# A nanobody against an ABM domain protein from Sordariomycetes

An arginine on a loop of the target marks this binding site, offering a positive charge, hydrogen-bond donors and a long stem to pack against. The target is an ABM domain-containing protein from Sordariomycetes, possibly one domain of a larger chain, and the binder is a 113-residue nanobody. All structures and binding outcomes here are computed, not measured.

Target sequence: MSASKPELAFQVTIHLAPEDVDKFLEISRPAFERIKSEPGLTFFELYRSPEDPGALSWSEKWTESIEYILQEHVNKDYMKEYLAATEPMFTKPREVKFLNPIGPPFYYQKA

Starting nanobody: QVQLQESGGGLVQAGGSLRLSCAASGNIVSFDLMGWYRQAPGKEREFVAAITRDGQAVYADSVKGRFTISRDNAKNTVYLQMNSLKPEDTAVYYCASFLYPYWGQGTQVTVSS

This is the structural model for those sequences.
Amino acid sequence: MSASKPELAFQVTIHLAPEDVDKFLEISRPAFERIKSEPGLTFFELYRSPEDPGALSWSEKWTESIEYILQEHVNKDYMKEYLAATEPMFTKPREVKFLNPIGPPFYYQKA
Amino acid sequence: QVQLQESGGGLVQAGGSLRLSCAASGNIVSFDLMGWYRQAPGKEREFVAAITRDGQAVYADSVKGRFTISRDNAKNTVYLQMNSLKPEDTAVYYCASFLYPYWGQGTQVTVSS
Repeated sequence: MSASKPELAFQVTIHLAPEDVDKFLEISRPAFERIKSEPGLTFFELYRSPEDPGALSWSEKWTESIEYILQEHVNKDYMKEYLAATEPMFTKPREVKFLNPIGPPFYYQKA
Repeated sequence: QVQLQESGGGLVQAGGSLRLSCAASGNIVSFDLMGWYRQAPGKEREFVAAITRDGQAVYADSVKGRFTISRDNAKNTVYLQMNSLKPEDTAVYYCASFLYPYWGQGTQVTVSS
């Protein structure tokens, strides 16, 4: 019987100079590959803004708490490397929203 | 560079209150997810509370209902209102920018029984 833990989602928007988007994607690729092996991560997708060529957004879903993310996950070596490498590229602070998925039937992804 | 300066710590009796402040200066792109860790002697650093720029607050279970985090973006300042303090809240409290390796020198909070 699985324990009922709130699932966590968060949405992030970052702001770059438009000419830095390709460099950001290249620099951040190792972290995006590595995070797939985290047992608590269940979804990740990165998006471009159609209106603002320097704005990127992404969603993440986790079976871990906010406390785990802030206490453990962001302090892993690969995460610290990613955060340090990308911080100088931002033109303003990132926007973060913490959310709880509602779950079925309000989730669907076709295989 | 980024500098974080905590203030407001001190000695207080159990059941009392303290208000911590954190003044942030430097490159504002690093002031997105702000908040507090604490560390008691001989223990690992422990998450206390965080707040987004839009004011969404999250708390460790051990402080939920007793502590309130807030921020004033115009002053680049984060606050921690600590009520109903217990001896186990005794620690050095560090202001932090959670997504970057920036934290202050810490301010001591001591709760006597």

Numbering is sequential along each chain and follows no antibody scheme. Target residues are always identified as such, and all others belong to the nanobody.

The arginine is the target's Arg94, in a loop that begins at Phe90. The rest of the site comprises a strand from Glu95 to Phe98 and helical surface carrying Ile66, Glu67, Leu70, Gln71, Val74, Leu83 and Glu87. In the starting model, CDR1 lies mainly along the loop, CDR2 reaches the strand, CDR3 spans the helices and the arginine, and the framework rests against the target's Glu67, Leu70 and Gln71. Each variant is built on and compared with the reference, meaning the best design so far.

## 1. L99W

Leu99 in CDR3 packs against the target's Val74, Leu83 and Arg94. Replacing it with tryptophan probably makes no difference to predicted binding, and the starting design remains the reference.

Trp99 keeps the target's Val74 and Arg94 but loses Leu83. The larger ring seems to fit without finding more useful surface.

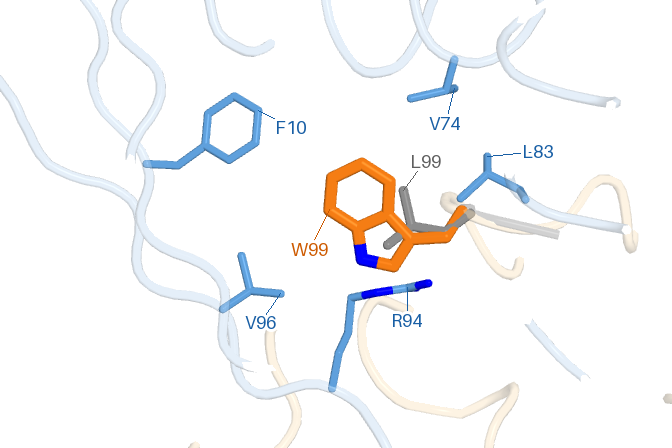
L99W beside the target's Val74, Leu83 and Arg94, with the old side chain gray, the new one orange and target residues blue. Only one of the repeated predictions is pictured each time, with dashes for its possible hydrogen bonds; the description keeps to bonds found in a majority of the models.

## 2. Q56Y and L99W

The same Leu99 mutation is paired with one at Gln56 in CDR2, which packs on the target's Phe98 and hydrogen-bonds to its backbone. Predicted affinity declines from the reference, and the pair is dropped.

Tyr56 keeps the packing but loses the hydrogen bond, while Trp99 now reaches the target's Val74, Leu83, Arg94 and Val96. Since L99W alone is neutral, suspicion falls on the tyrosine.

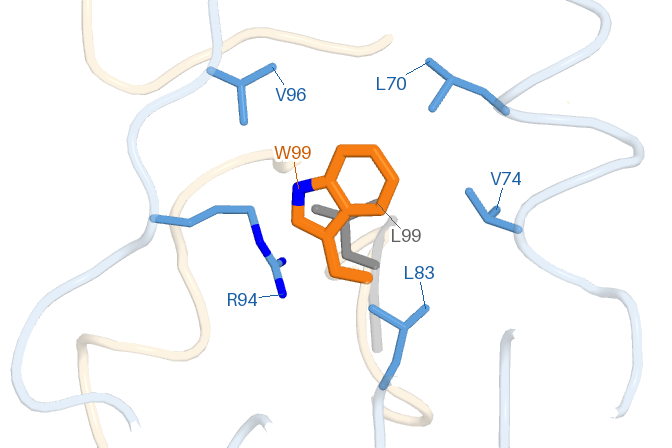
L99W with the target's Leu70, Val74, Leu83, Arg94 and Val96.

## 3. V58G and Y102F

Val58 in CDR2 packs against the target's Ile66 and Phe98. Tyr102 in CDR3 leans on the target's Glu87 and hydrogen-bonds to it. Taken together, the mutations appear to disfavor binding in the model, so neither is kept.

Neither Gly58 nor Phe102 holds a steady contact, and Tyr100 loses its hydrogen bond to the target's Arg94. Removing a hydrophobic side chain and removing a bonding hydroxyl are both plausible costs, which this variant cannot separate.

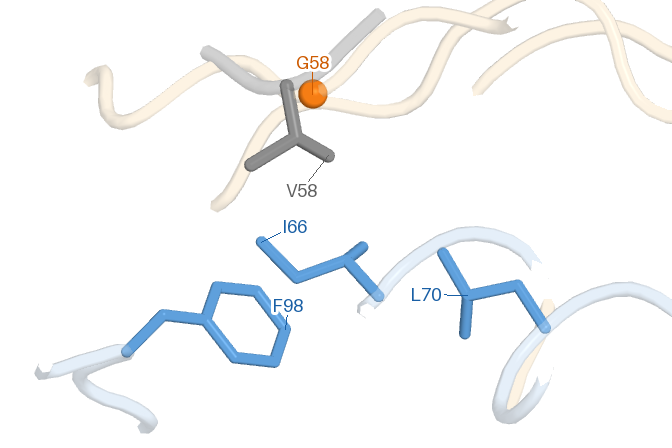
V58G with the target's Ile66, Leu70 and Phe98.

## 4. R53W and D54E

In CDR2, Arg53 packs on the target's Pro93, while Asp54 has no lasting contact. Relative to the reference, the pair is predicted to favor complex formation, and this variant becomes the new reference.

Trp53 also lies on the target's Pro93. Glu54 reaches the target's Glu95, packing against it despite their like charges. Asp32 gains contact with the target's Pro93 and a hydrogen bond to the Arg94 backbone. Aromatic rings pack well on proline, and losing a positive charge near the target's arginine may help, but neither mutation can be credited alone.

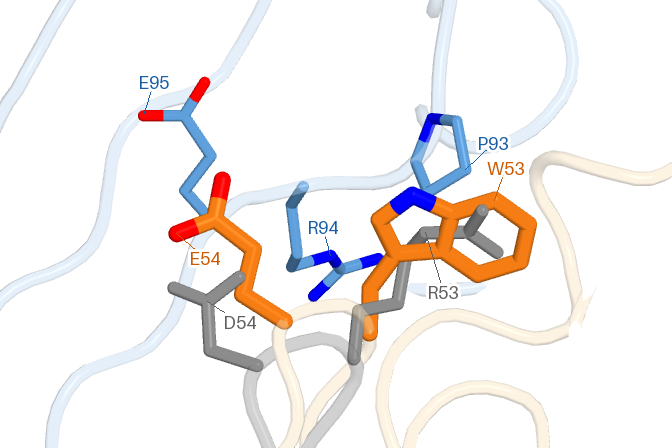
R53W and D54E with the target's Pro93, Arg94 and Glu95.

## 5. Q56Y

Gln56, which packs on the target's Phe98 and bonds to its backbone, is now mutated by itself. Q56Y probably impairs binding, according to the prediction, and glutamine stays.

This time Tyr56 retains both interactions, so a missing hydrogen bond cannot account for both tyrosine results. A slim, flexible amide may suit the strand better than a rigid ring, though the contacts do not show why.

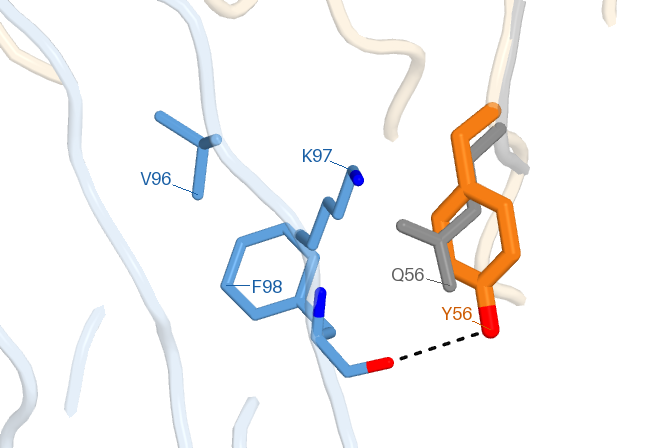
Q56Y with the target's Val96, Lys97 and Phe98.

## 6. L99F

In the current reference, Leu99 packs only on the target's Arg94. With phenylalanine there, computed affinity shows no real departure from the reference, and leucine is retained.

Phe99 extends to the target's Val74, Leu83 and Val96 as well. As with tryptophan, the position seems to accept an aromatic ring without rewarding it, even when the ring touches more of the target.

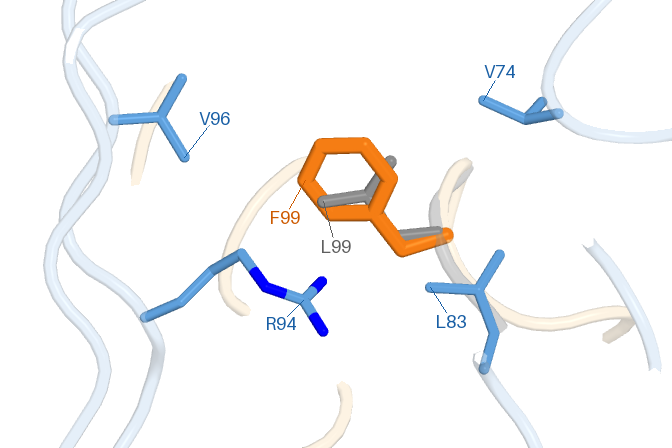
L99F with the target's Val74, Leu83, Arg94 and Val96.

## 7. D32R

Asp32 in CDR1 packs on the target's Pro93 and Arg94, forms a salt bridge with that arginine and hydrogen-bonds to its backbone. Taken on its own, D32R appears to strongly disfavor modelled binding, and it is discarded.

The prediction no longer settles on a reliable binding pose, so there are no new contacts to interpret. The likely cause is a long, positively charged side chain placed directly against the target's own arginine.

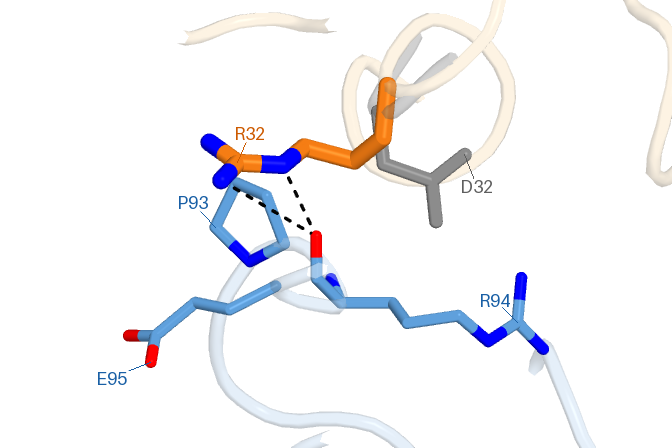
D32R with the target's Pro93, Arg94 and Glu95.

## 8. Y100S

Tyr100 in CDR3 packs against the target's Glu87 and Arg94 and hydrogen-bonds to the arginine. Relative to the reference, Y100S seems to favor the computed complex, and it is carried forward.

Ser100 gives up those contacts and hydrogen-bonds to the target's Glu87 instead. Val29 now packs on that glutamate too, and Tyr37 gains a hydrogen bond to the target's Asn75. A small hydroxyl side chain suits a carboxylate, and removing the ring may let neighboring residues seat better.

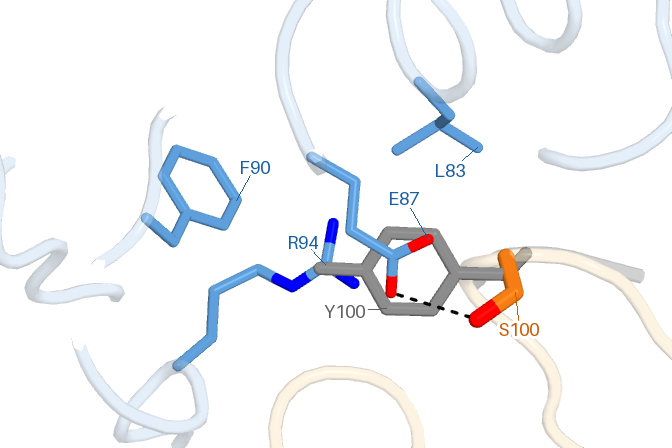
Y100S with the target's Leu83, Glu87, Phe90 and Arg94.

## 9. S30L and L33T

In CDR1, Ser30 hydrogen-bonds to the target's Glu87, and Leu33 packs on the target's Leu70 and Phe98. The pair probably impairs binding severely, judging by the model, and is rejected.

Leu30 rests against the glutamate but cannot bond to it through its side chain, and Thr33 only grazes the target's Leu70 and Val96. Asp32 also loses its hydrogen bond to the target's Arg94 backbone. A nonpolar group now faces a charge and a polar one faces a hydrophobic patch, so either mismatch could be responsible.

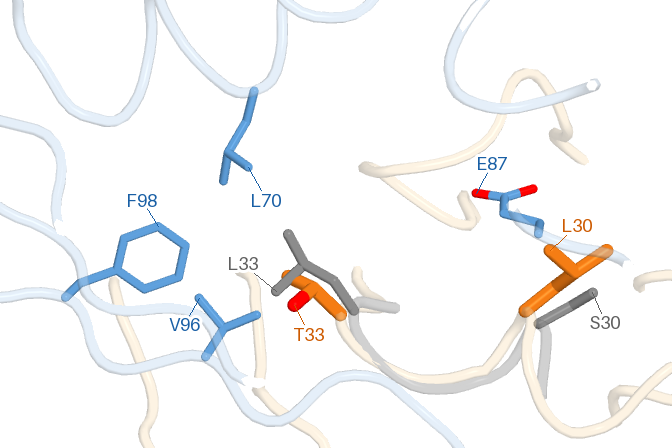
S30L and L33T with the target's Leu70, Glu87, Val96 and Phe98.

## 10. D32S

Serine replaces Asp32, the salt-bridge partner of the target's Arg94. Predicted affinity stays level with the reference, which keeps its aspartate.

Ser32 preserves the packing on the target's Pro93 and Arg94 and the backbone hydrogen bond, losing only the salt bridge. That charge pair may contribute little overall, perhaps because water competes for both partners.

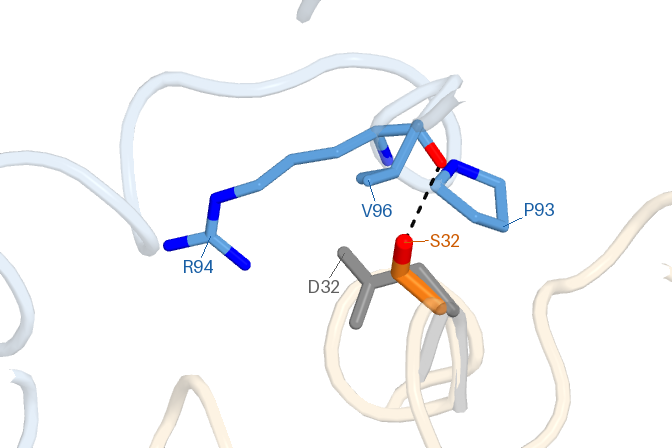
D32S with the target's Pro93, Arg94 and Val96.

## 11. V29I and F98V

Val29 in CDR1 packs against the target's Glu87, Phe90 and Lys92, while the nanobody's Phe98 in CDR3 packs on the target's Leu70. Together, the mutations appear to favor predicted binding, and both enter the reference.

Ile29 keeps the same partners, and Val98 only brushes the target's Leu70 and Val74. Leu33 loses the target's Leu70, and Tyr37 loses its bond to the target's Asn75. The contacts do not explain the gain. Isoleucine may fill its site better, or valine may relieve crowding, but neither is tested alone.

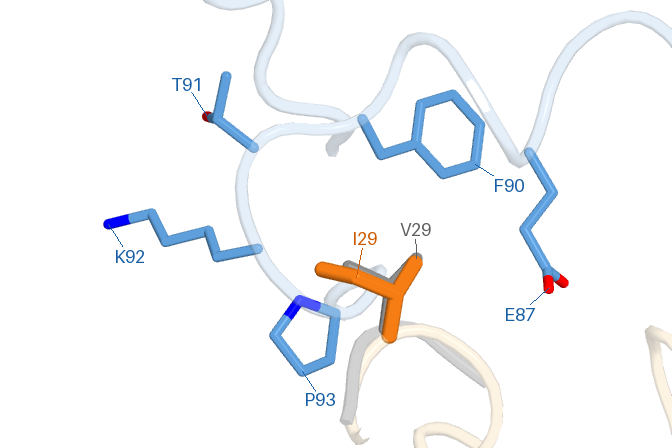
V29I with the target's Glu87, Phe90, Thr91, Lys92 and Pro93.

## 12. Y59R

Tyr59 in CDR2 makes only glancing contact with the target's Ile66. Relative to the reference, Y59R seems to leave the modelled association unaffected, and it is not adopted.

Arg59 skims the target's Ile66 and Glu67 without forming a salt bridge. The position is probably too peripheral for the added charge to matter.

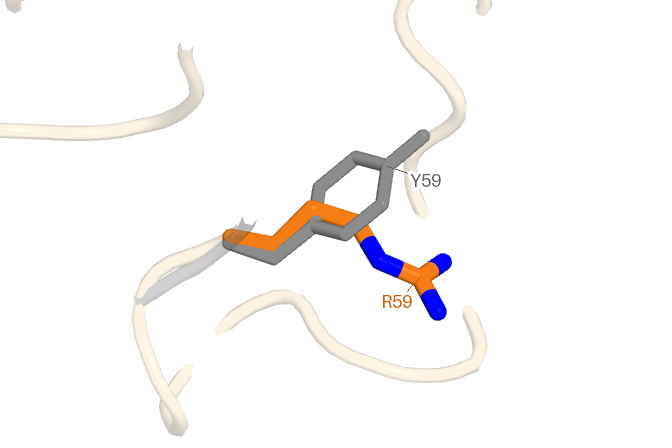
Y59R, with no target residue close enough to be drawn.

## 13. D32G

Glycine removes the side chain of Asp32, which lies against the target's Pro93 and Arg94. D32G probably makes no difference to computed binding, and the reference stands.

Gly32 has only faint contact with those residues, and neither the salt bridge nor the backbone hydrogen bond survives. Leu99 picks up the target's Val74. Along with the serine result, this suggests that a small residue can stand in for aspartate despite making fewer interactions.

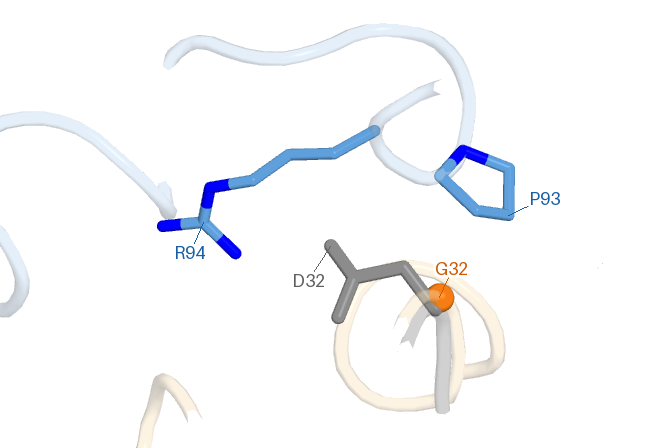
D32G with the target's Pro93 and Arg94.

## 14. D32N and S100T

Asp32 pairs with the target's Arg94, and Ser100 hydrogen-bonds to the target's Glu87. With both mutated, predicted affinity falls below the reference, and neither change is kept.

Asn32 still packs on the target's Arg94 and bonds to its backbone, but loses the salt bridge and the Pro93 contact. Thr100 touches the target's Glu87 without a hydrogen bond, perhaps because its methyl group turns the hydroxyl away. Either mutation could contribute.

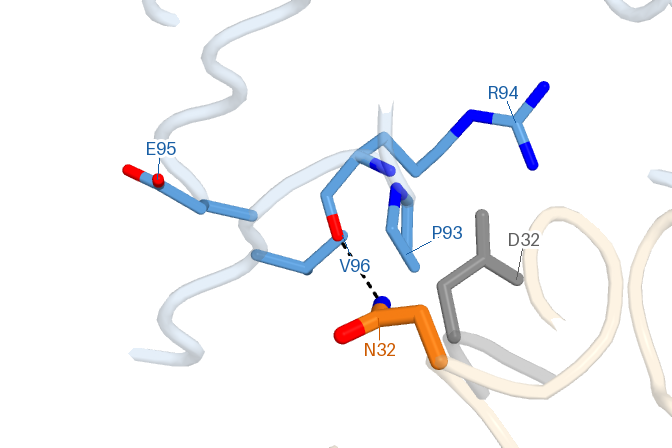
D32N with the target's Pro93, Arg94, Glu95 and Val96.

## 15. D32N

Here only Asp32, opposite the target's Pro93 and Arg94, is changed. Taken on its own, D32N appears to disfavor binding in the prediction, and aspartate remains.

Asn32 merely packs on the target's Arg94. This mutation could account for the previous decline, leaving the effect of S100T unresolved. Lost charge is an insufficient explanation, since serine and glycine are tolerated. Asparagine may retain aspartate's bulk without its compensating attraction to the arginine.

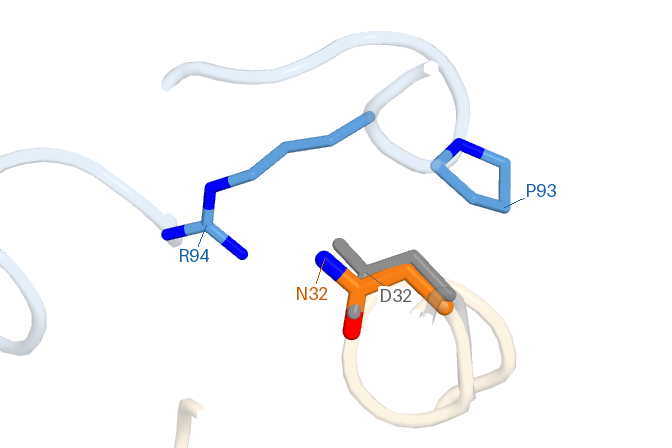
D32N with the target's Pro93 and Arg94.

## 16. P101T

Pro101 in CDR3 has no persistent contact with the target. Relative to the reference, P101T is predicted to leave complex formation unaffected, so proline stays.

Thr101 packs against the target's Lys80. Touching a flexible lysine at the rim of the site probably adds little.

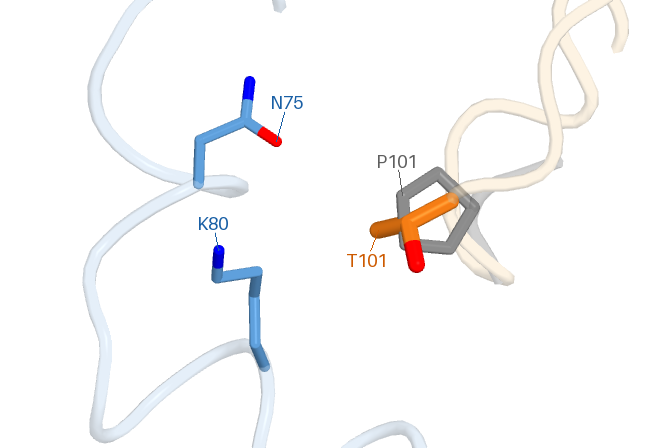
P101T with the target's Asn75 and Lys80.

## 17. D32E and T52W

Asp32 engages the target's Pro93 and Arg94, while Thr52 in CDR2 packs on the target's Val96 and Phe98. The pair probably weakens modelled binding by a large margin, and both are discarded.

Glu32 reproduces the aspartate's interactions and Trp52 keeps the threonine's partners, but Leu33 loses the target's Phe98. The bulky indole may crowd the strand, or the longer acid may push CDR1 out of place. The largely preserved contacts do not settle the matter.

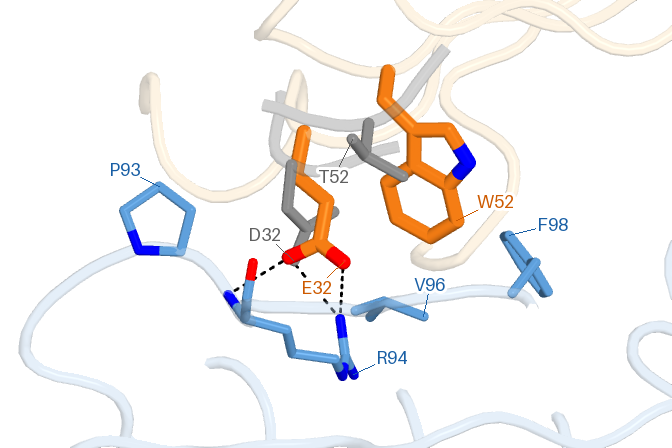
D32E and T52W with the target's Pro93, Arg94, Val96 and Phe98.

## 18. V98I

Val98 in CDR3 lightly touches the target's Leu70 and Val74. With isoleucine, computed affinity is about equal to that of the reference, and valine is kept.

Ile98 makes the same marginal contacts, so one more carbon seems insufficient to establish firm packing on the helix.

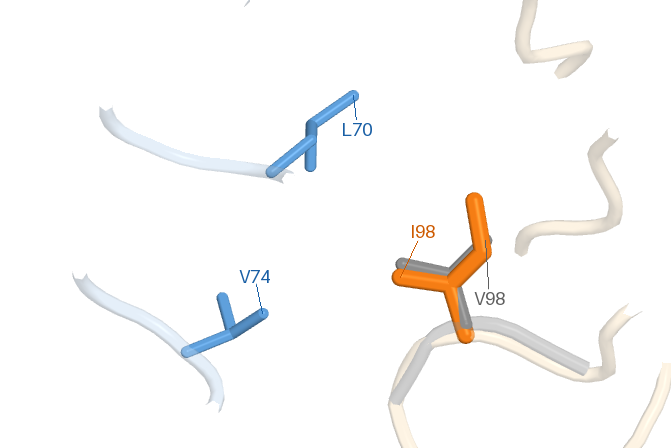
V98I with the target's Leu70 and Val74.

## The resulting design

The best design is variant 11, which carries V29I, R53W, D54E, F98V and Y100S. It is predicted to bind far better than the starting nanobody, and its interface is modelled with confidence.

Final nanobody: QVQLQESGGGLVQAGGSLRLSCAASGNIISFDLMGWYRQAPGKEREFVAAITWEGQAVYADSVKGRFTISRDNAKNTVYLQMNSLKPEDTAVYYCASVLSPYWGQGTQVTVSS

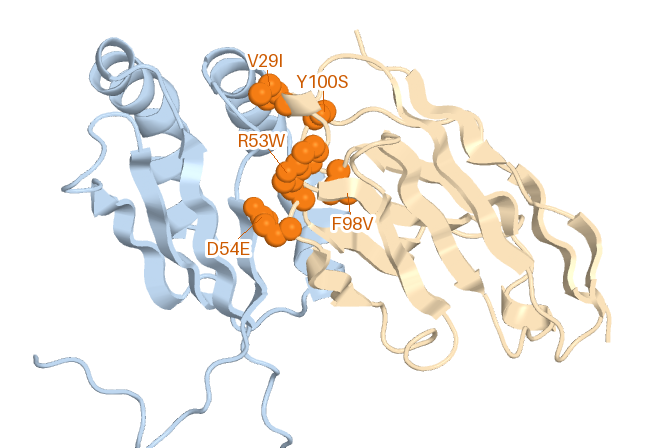
The whole final complex, with the target pale blue, the nanobody pale orange and the side chains that differ from the start shown as orange spheres.

## What the predictions favor

At the target's Glu87, the predictions favor small hydrogen-bond donors, namely Ser30 and Ser100. Y100S is the only improvement traced to a single mutation. Along the target's loop, they favor Ile29 against Phe90 and Lys92, and Trp53 on Pro93 with Glu54 beside it, although these arrive in paired mutations. Opposite the target's Arg94, position 32 accepts aspartate, serine or glycine. Asparagine is disfavored there, and arginine strongly so.

The target's hydrophobic patch of Ile66, Val96 and Phe98 is best served, among the designs tried, by Leu33, Thr52 and Val58, with Gln56 bonding to the strand backbone. Framework residues Tyr37 and Phe47 cover the target's Leu70 but are never varied. Tyrosine at 56 is best avoided, as are the combinations V58G with Y102F, S30L with L33T, and D32E with T52W.

Larger rings at 99, isoleucine at 98 and the changes tried at 59 and 101 bring no predicted gain. Overall, the models favor modest side chains matched to the local chemistry, and extra contacts alone are a poor guide to improvement.